Scientist: The target is FliS, a flagellar secretion chaperone from Psychromonas. Its sequence is: MLMSKRPNNAYKKTQVEAQAAASTSIELIRMLHVKLSEEIDKISFHIERKNIELKATAAQKSMDILIALDSSLDLSSGNELINNLHRIYEYSIRQIYEASKNNDVAEINKLKPILQDIKEGWEGLSA

The starting design is a 66-residue minibinder: QPTAEELLATNPEVRTEVTEGLDEAQKVADARGDDDEDDESETTPERQARKFRRYVKLYKKAVEAQ

Where does it sit?

Colleague: On a mostly helical surface. Binder helix 1 lies against target L32 and A68, helix 2 runs from target S25 to the loop carrying D74 and N79, and helix 4 covers target L85, I118, W122 and L125. Nothing here is measured in a lab: both the structures and the effects of edits are computed predictions.

Scientist: What does L8→V do in helix 1?

Colleague: It is predicted to be helpful. Leucine touches target L32, A68, L69 and S72, whereas valine keeps L32 and meets L28 and I29, leaving A68 to binder A9. Binder A4 eases off target L32. The shorter side chain may seat the helix better. This mutant becomes the template, the design that further edits build on.

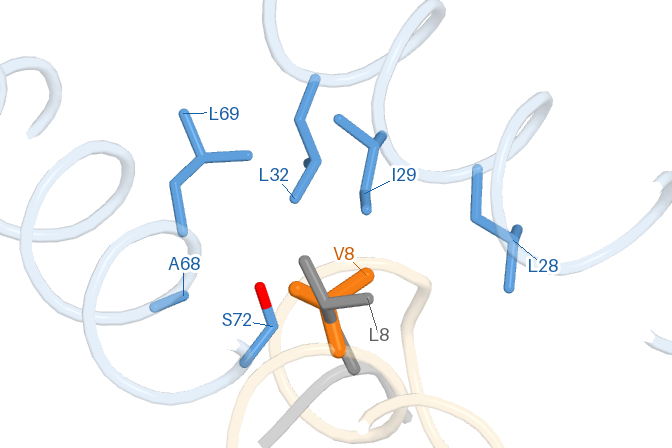
L8→V, with the old side chain gray, the new one orange, and target L28, I29, L32, A68, L69 and S72 blue. Dashes in these pictures mark polar contacts in a single prediction; some don't hold up in repeat predictions, and the text doesn't count them.

Scientist: And A4→L, E5→Q and Y59→F together?

Colleague: Predicted binding is reduced, so the template stays. L4 fills out against target L28, M31 and L32, Q5 adds a hydrogen bond to target K35, and F59 keeps tyrosine's contact with target L125. Binder L7 loses target L28, but the contacts don't clearly explain the decline.

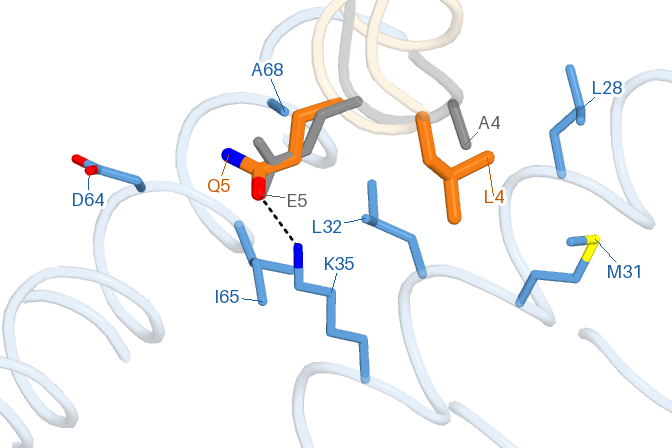
A4→L and E5→Q beside target L28, M31, L32, K35 and I65.

Scientist: What about F52→I with R53→Y, in helix 4?

Colleague: They are predicted to destabilize the complex severely. In the template, F52 nests among target L85, I118, G121 and W122, and R53 forms a salt bridge with target E120. The mutant cannot be placed reliably, so its contacts are unknown. Losing the ring, the charge or both could be responsible.

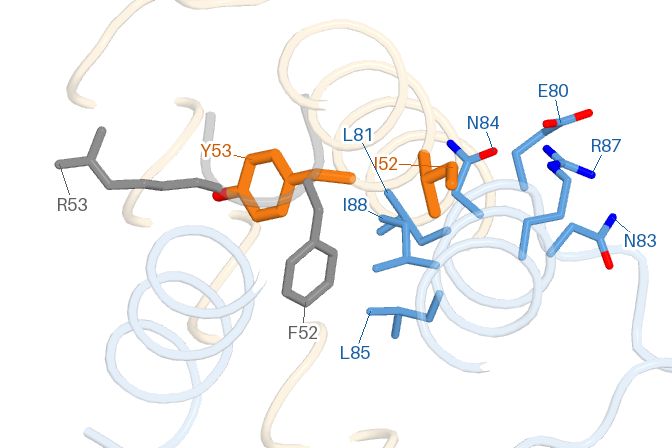
F52→I and R53→Y laid onto the template's pose, with target L81, N84, L85 and I88.

Scientist: How does F52→N fare with V56→Y?

Colleague: Predicted binding is greatly reduced, with no dependable arrangement of the complex. Asparagine would put a polar amide in phenylalanine's greasy pocket. Tyrosine might also crowd the spot where V56 lies against target G121, G124 and L125, but the effects can't be separated.

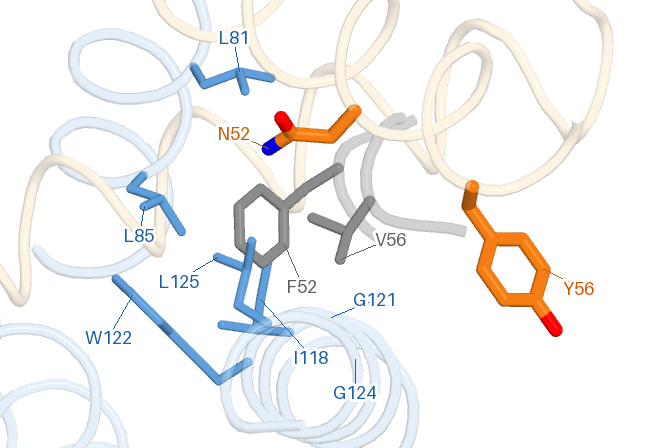
F52→N and V56→Y laid onto the template's pose, with target L85, I118, G121, W122 and L125.

Scientist: And F52→S with Y59→M?

Colleague: This pair is predicted to be very harmful, leaving the binder's position uncertain. Serine is probably too small and polar to replace the ring at 52, and the other edit removes the tyrosine that rests on target L125.

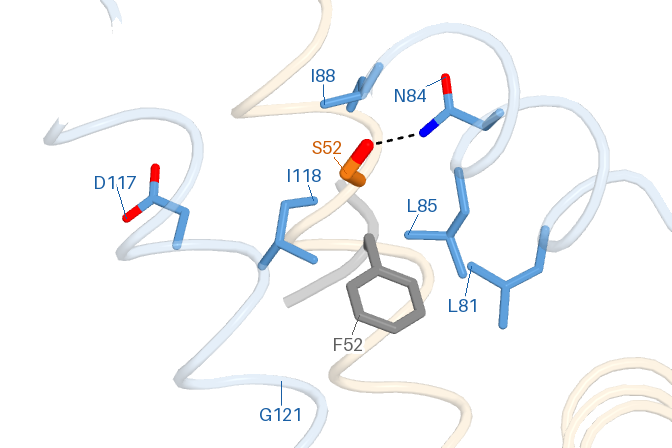
F52→S near target L85, I88, I118 and G121.

Scientist: What happens with D23→S, Q26→M and R53→K?

Colleague: Predicted binding is essentially unchanged. In helix 2, S23 preserves the hydrogen bond to target N79, while M26 gives up glutamine's hydrogen bonds and leans on target E80 and L81. K53 keeps the salt bridge to target E120 and adds one to D117. Gains and losses may cancel, and the edits aren't kept.

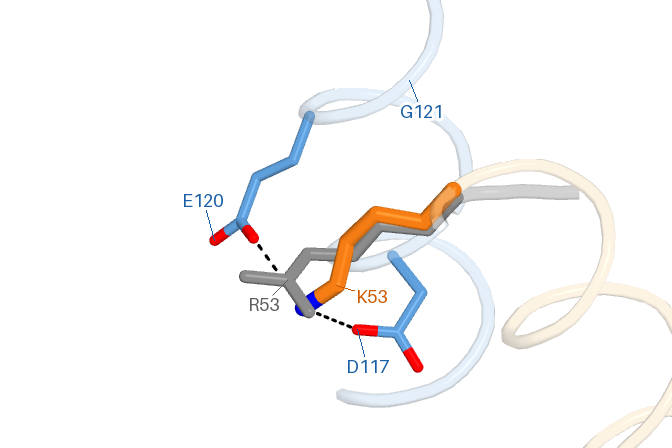
R53→K with target D117, E120 and G121.

Scientist: How about A49→T, F52→K and Y59→R?

Colleague: They are predicted to destabilize the complex greatly, and no trustworthy placement emerges. The original residues all meet nonpolar target side chains: A49 against I114 and I118, F52 in its pocket, Y59 on L125. Burying lysine's charge is plausibly costly, though all three edits make this face more polar.

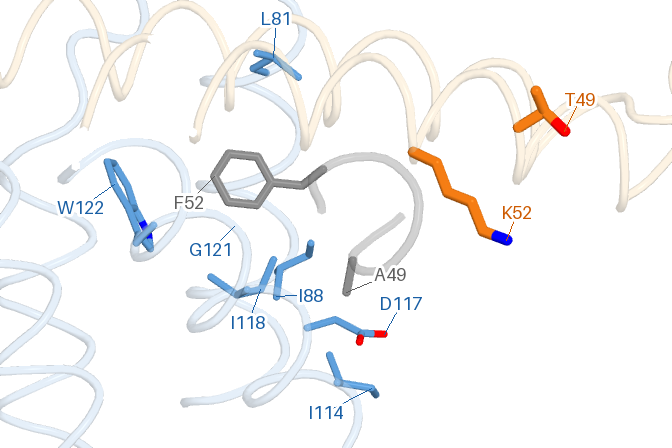
A49→T and F52→K laid onto the template's pose, with target I114, I118, G121 and W122.

Scientist: What do R15→F and E46→F do?

Colleague: Predicted binding drops sharply. In helix 2, R15 donates hydrogen bonds to the backbone of target S71 and L73 and pairs with D74, none of which a phenyl ring can do. E46, in helix 4, touches target I114. Losing the arginine is a likely cause, but the mutant's geometry is too uncertain to read, and either edit could contribute.

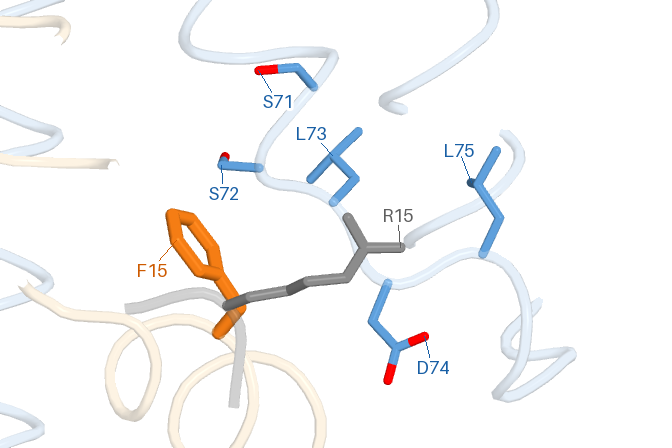
R15→F beside target S71, S72, L73 and D74.

Scientist: And G21→L with Y55→E?

Colleague: Together they are predicted to stabilize the complex, and both enter the template. G21, in helix 2, only grazes target L125, whereas leucine reaches target Q19, A22, I26 and L125. Position 55 touches target L81 before and after. Filling the space beside glycine with a helix-friendly side chain seems the likelier benefit, although no mutant isolates it.

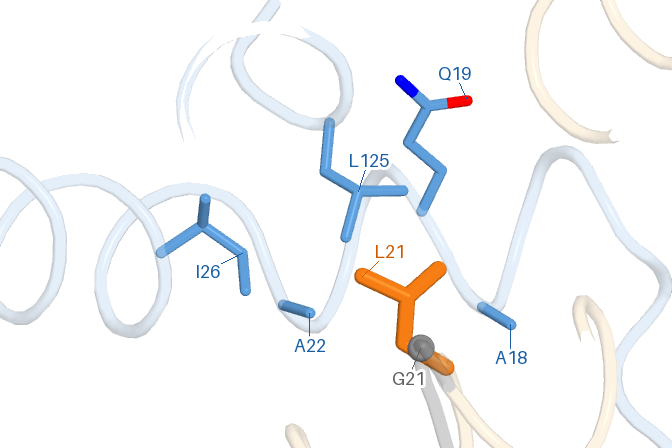
G21→L among target A18, Q19, A22, I26 and L125.

Scientist: What of L7→R, T10→N and A25→V?

Colleague: Predicted binding is improved. R7 retains leucine's contact with target L28. Loop position 10, previously without a steady partner, now makes a backbone hydrogen bond to target S71, and V25 settles on target L81, which alanine hardly reaches. Nearby, binder A4 gains target M31 and L32, while binder V8 loses target I29 and L69. The benefit may be shared, and all three edits are carried forward.

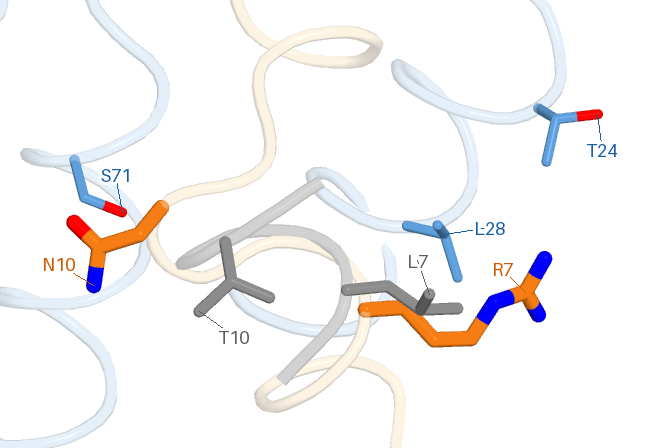
L7→R and T10→N with target T24, L28 and S71.

Scientist: What does F52→W do alone?

Colleague: It is predicted to be harmless. Tryptophan keeps phenylalanine's contacts with target L85, I118, G121 and W122, adding L125 and a hydrogen bond to the I118 backbone. The pocket apparently accepts either aromatic ring, but the extra contacts bring no clear gain, so F52 stays.

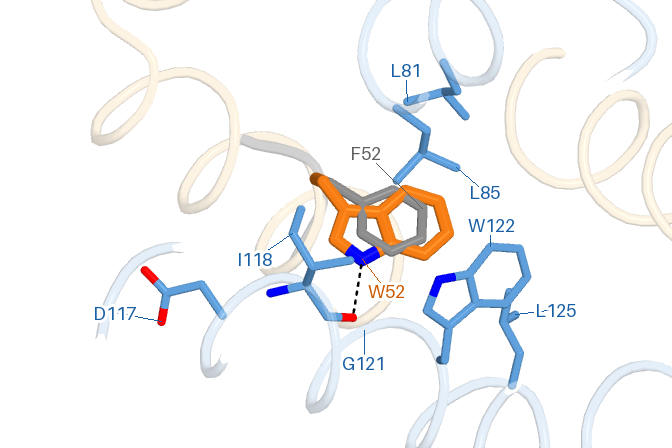
F52→W among target L85, I118, G121, W122 and L125.

Scientist: And E5→I with P45→L?

Colleague: Predicted binding is about the same. I5 removes a negative charge near target D64 and extends to I65 and A68. In helix 4, L45 adds target R87 to proline's contact with Y91. Losses elsewhere, including binder Q48 against target I88, may offset this. The template holds.

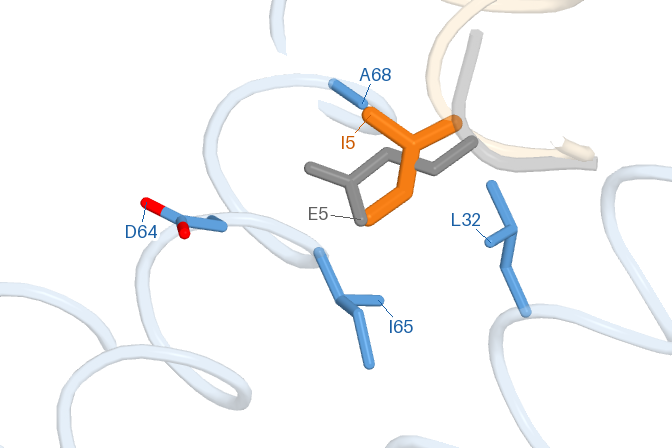
E5→I near target L32, D64, I65 and A68.

Scientist: What if P45→L comes with R53→K?

Colleague: That combination is predicted to be neutral and isn't adopted. L45 again touches target R87 and Y91, and lysine reproduces arginine's salt bridges to target D117 and E120. Either positive side chain seems to suit this acidic patch.

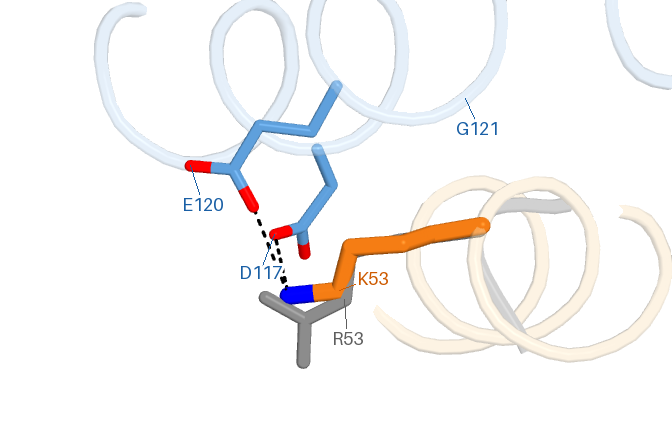
R53→K beside target D117, E120 and G121.

Scientist: How does V8→Y fare?

Colleague: It is predicted to be harmful, so valine stays. V8 touches target L28 and L32, and tyrosine adds I29, A68, L69 and S72, while binder R15 loses its packing against target L73. Leucine also ranks below valine here, suggesting that extra bulk disturbs how the binder sits, even as it touches more of the target.

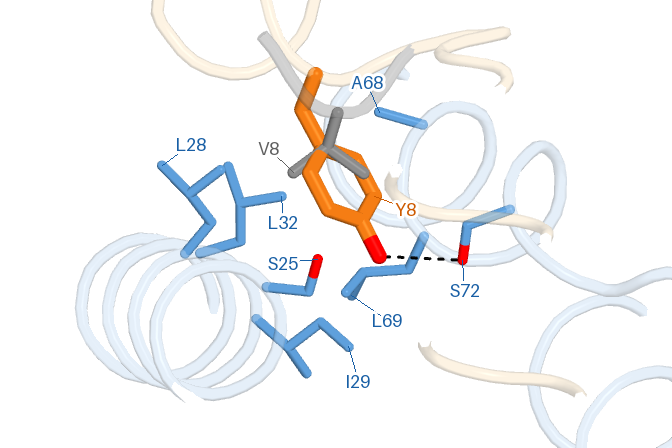
V8→Y among target L28, I29, L32, A68, L69 and S72.

Scientist: And L22→W with F52→W?

Colleague: The pair is predicted to destabilize the complex and is set aside. L22 rests on target I82, while W22 also spreads onto L81, L85, W122 and L125. W52 now lacks the contacts with target G121 and W122. Since F52→W alone is tolerated, the trouble probably comes from W22, either by itself or because two large rings compete for one pocket.

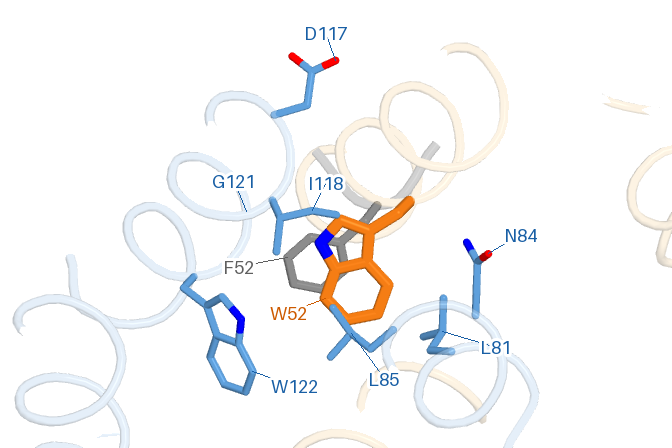
F52→W with target L81, L85, I118, G121 and W122.

Scientist: What about E55→D?

Colleague: Predicted binding is effectively unchanged. The shorter aspartate only brushes target L81, where glutamate makes fuller contact, so that contact appears to matter little. The template keeps E55.

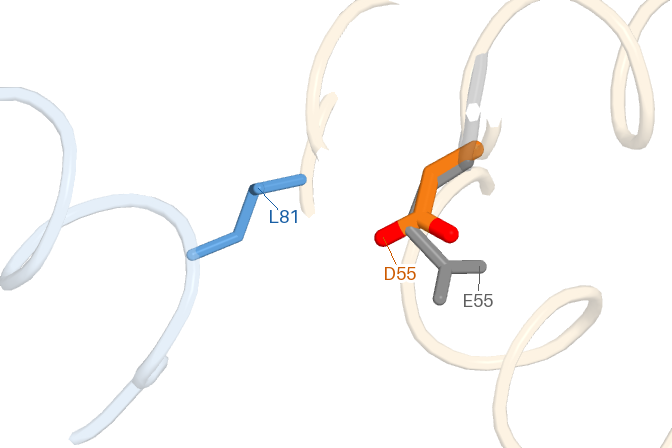
E55→D beside target L81.

Scientist: And K60→L, in helix 4?

Colleague: It is predicted to be harmless, with no advantage that would change the template. Both side chains lie against target G124, suggesting that the charge is dispensable here.

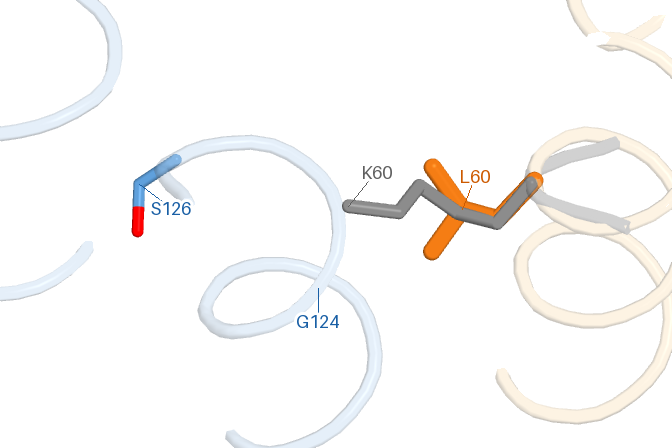
K60→L near target G124 and S126.

Scientist: Which design ranks highest overall?

Colleague: The template carrying L7→R, L8→V, T10→N, G21→L, A25→V and Y55→E. Its predicted binding is far better than the start's, and its interface is modelled with confidence. Its sequence is: QPTAEERVANNPEVRTEVTELLDEVQKVADARGDDDEDDESETTPERQARKFRREVKLYKKAVEAQ

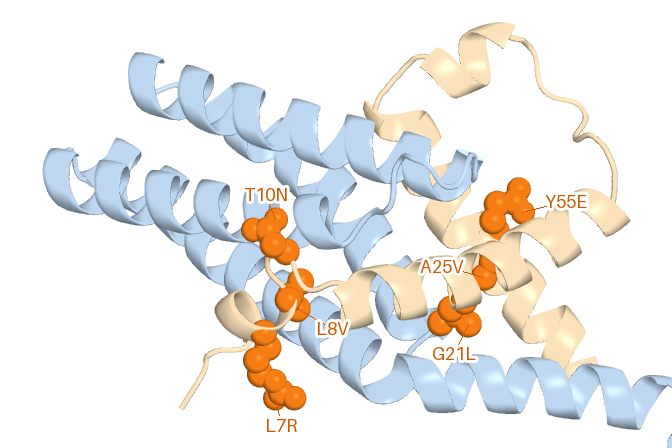
The whole final complex, with the target pale blue, the binder pale orange, and side chains that differ from the start as orange spheres.

Scientist: So what does this target want from a binder?

Colleague: On helix 4, the predictions favor phenylalanine or tryptophan at 52, in the pocket of target L85, I118, G121 and W122. Every mutant without an aromatic ring there fares far worse, though each carries other edits too. Beside it, arginine or lysine at 53 complements target D117 and E120, while positions 45, 55 and 60 tolerate some variation.

On helices 1 and 2, they favor compact valine at 8 against target L28 and L32, and probably arginine at 15 to hydrogen-bond with the target backbone at S71. The best design also has leucine at 21 against target A22, I26 and L125, valine at 25 on target L81, and asparagine at loop position 10, although these are supported only as parts of combined edits.

They disfavor bulk at 8, paired tryptophans at 22 and 52, and combinations that put a small, polar or charged residue at 52. Side chains that fit the available space appear to matter more than added contacts.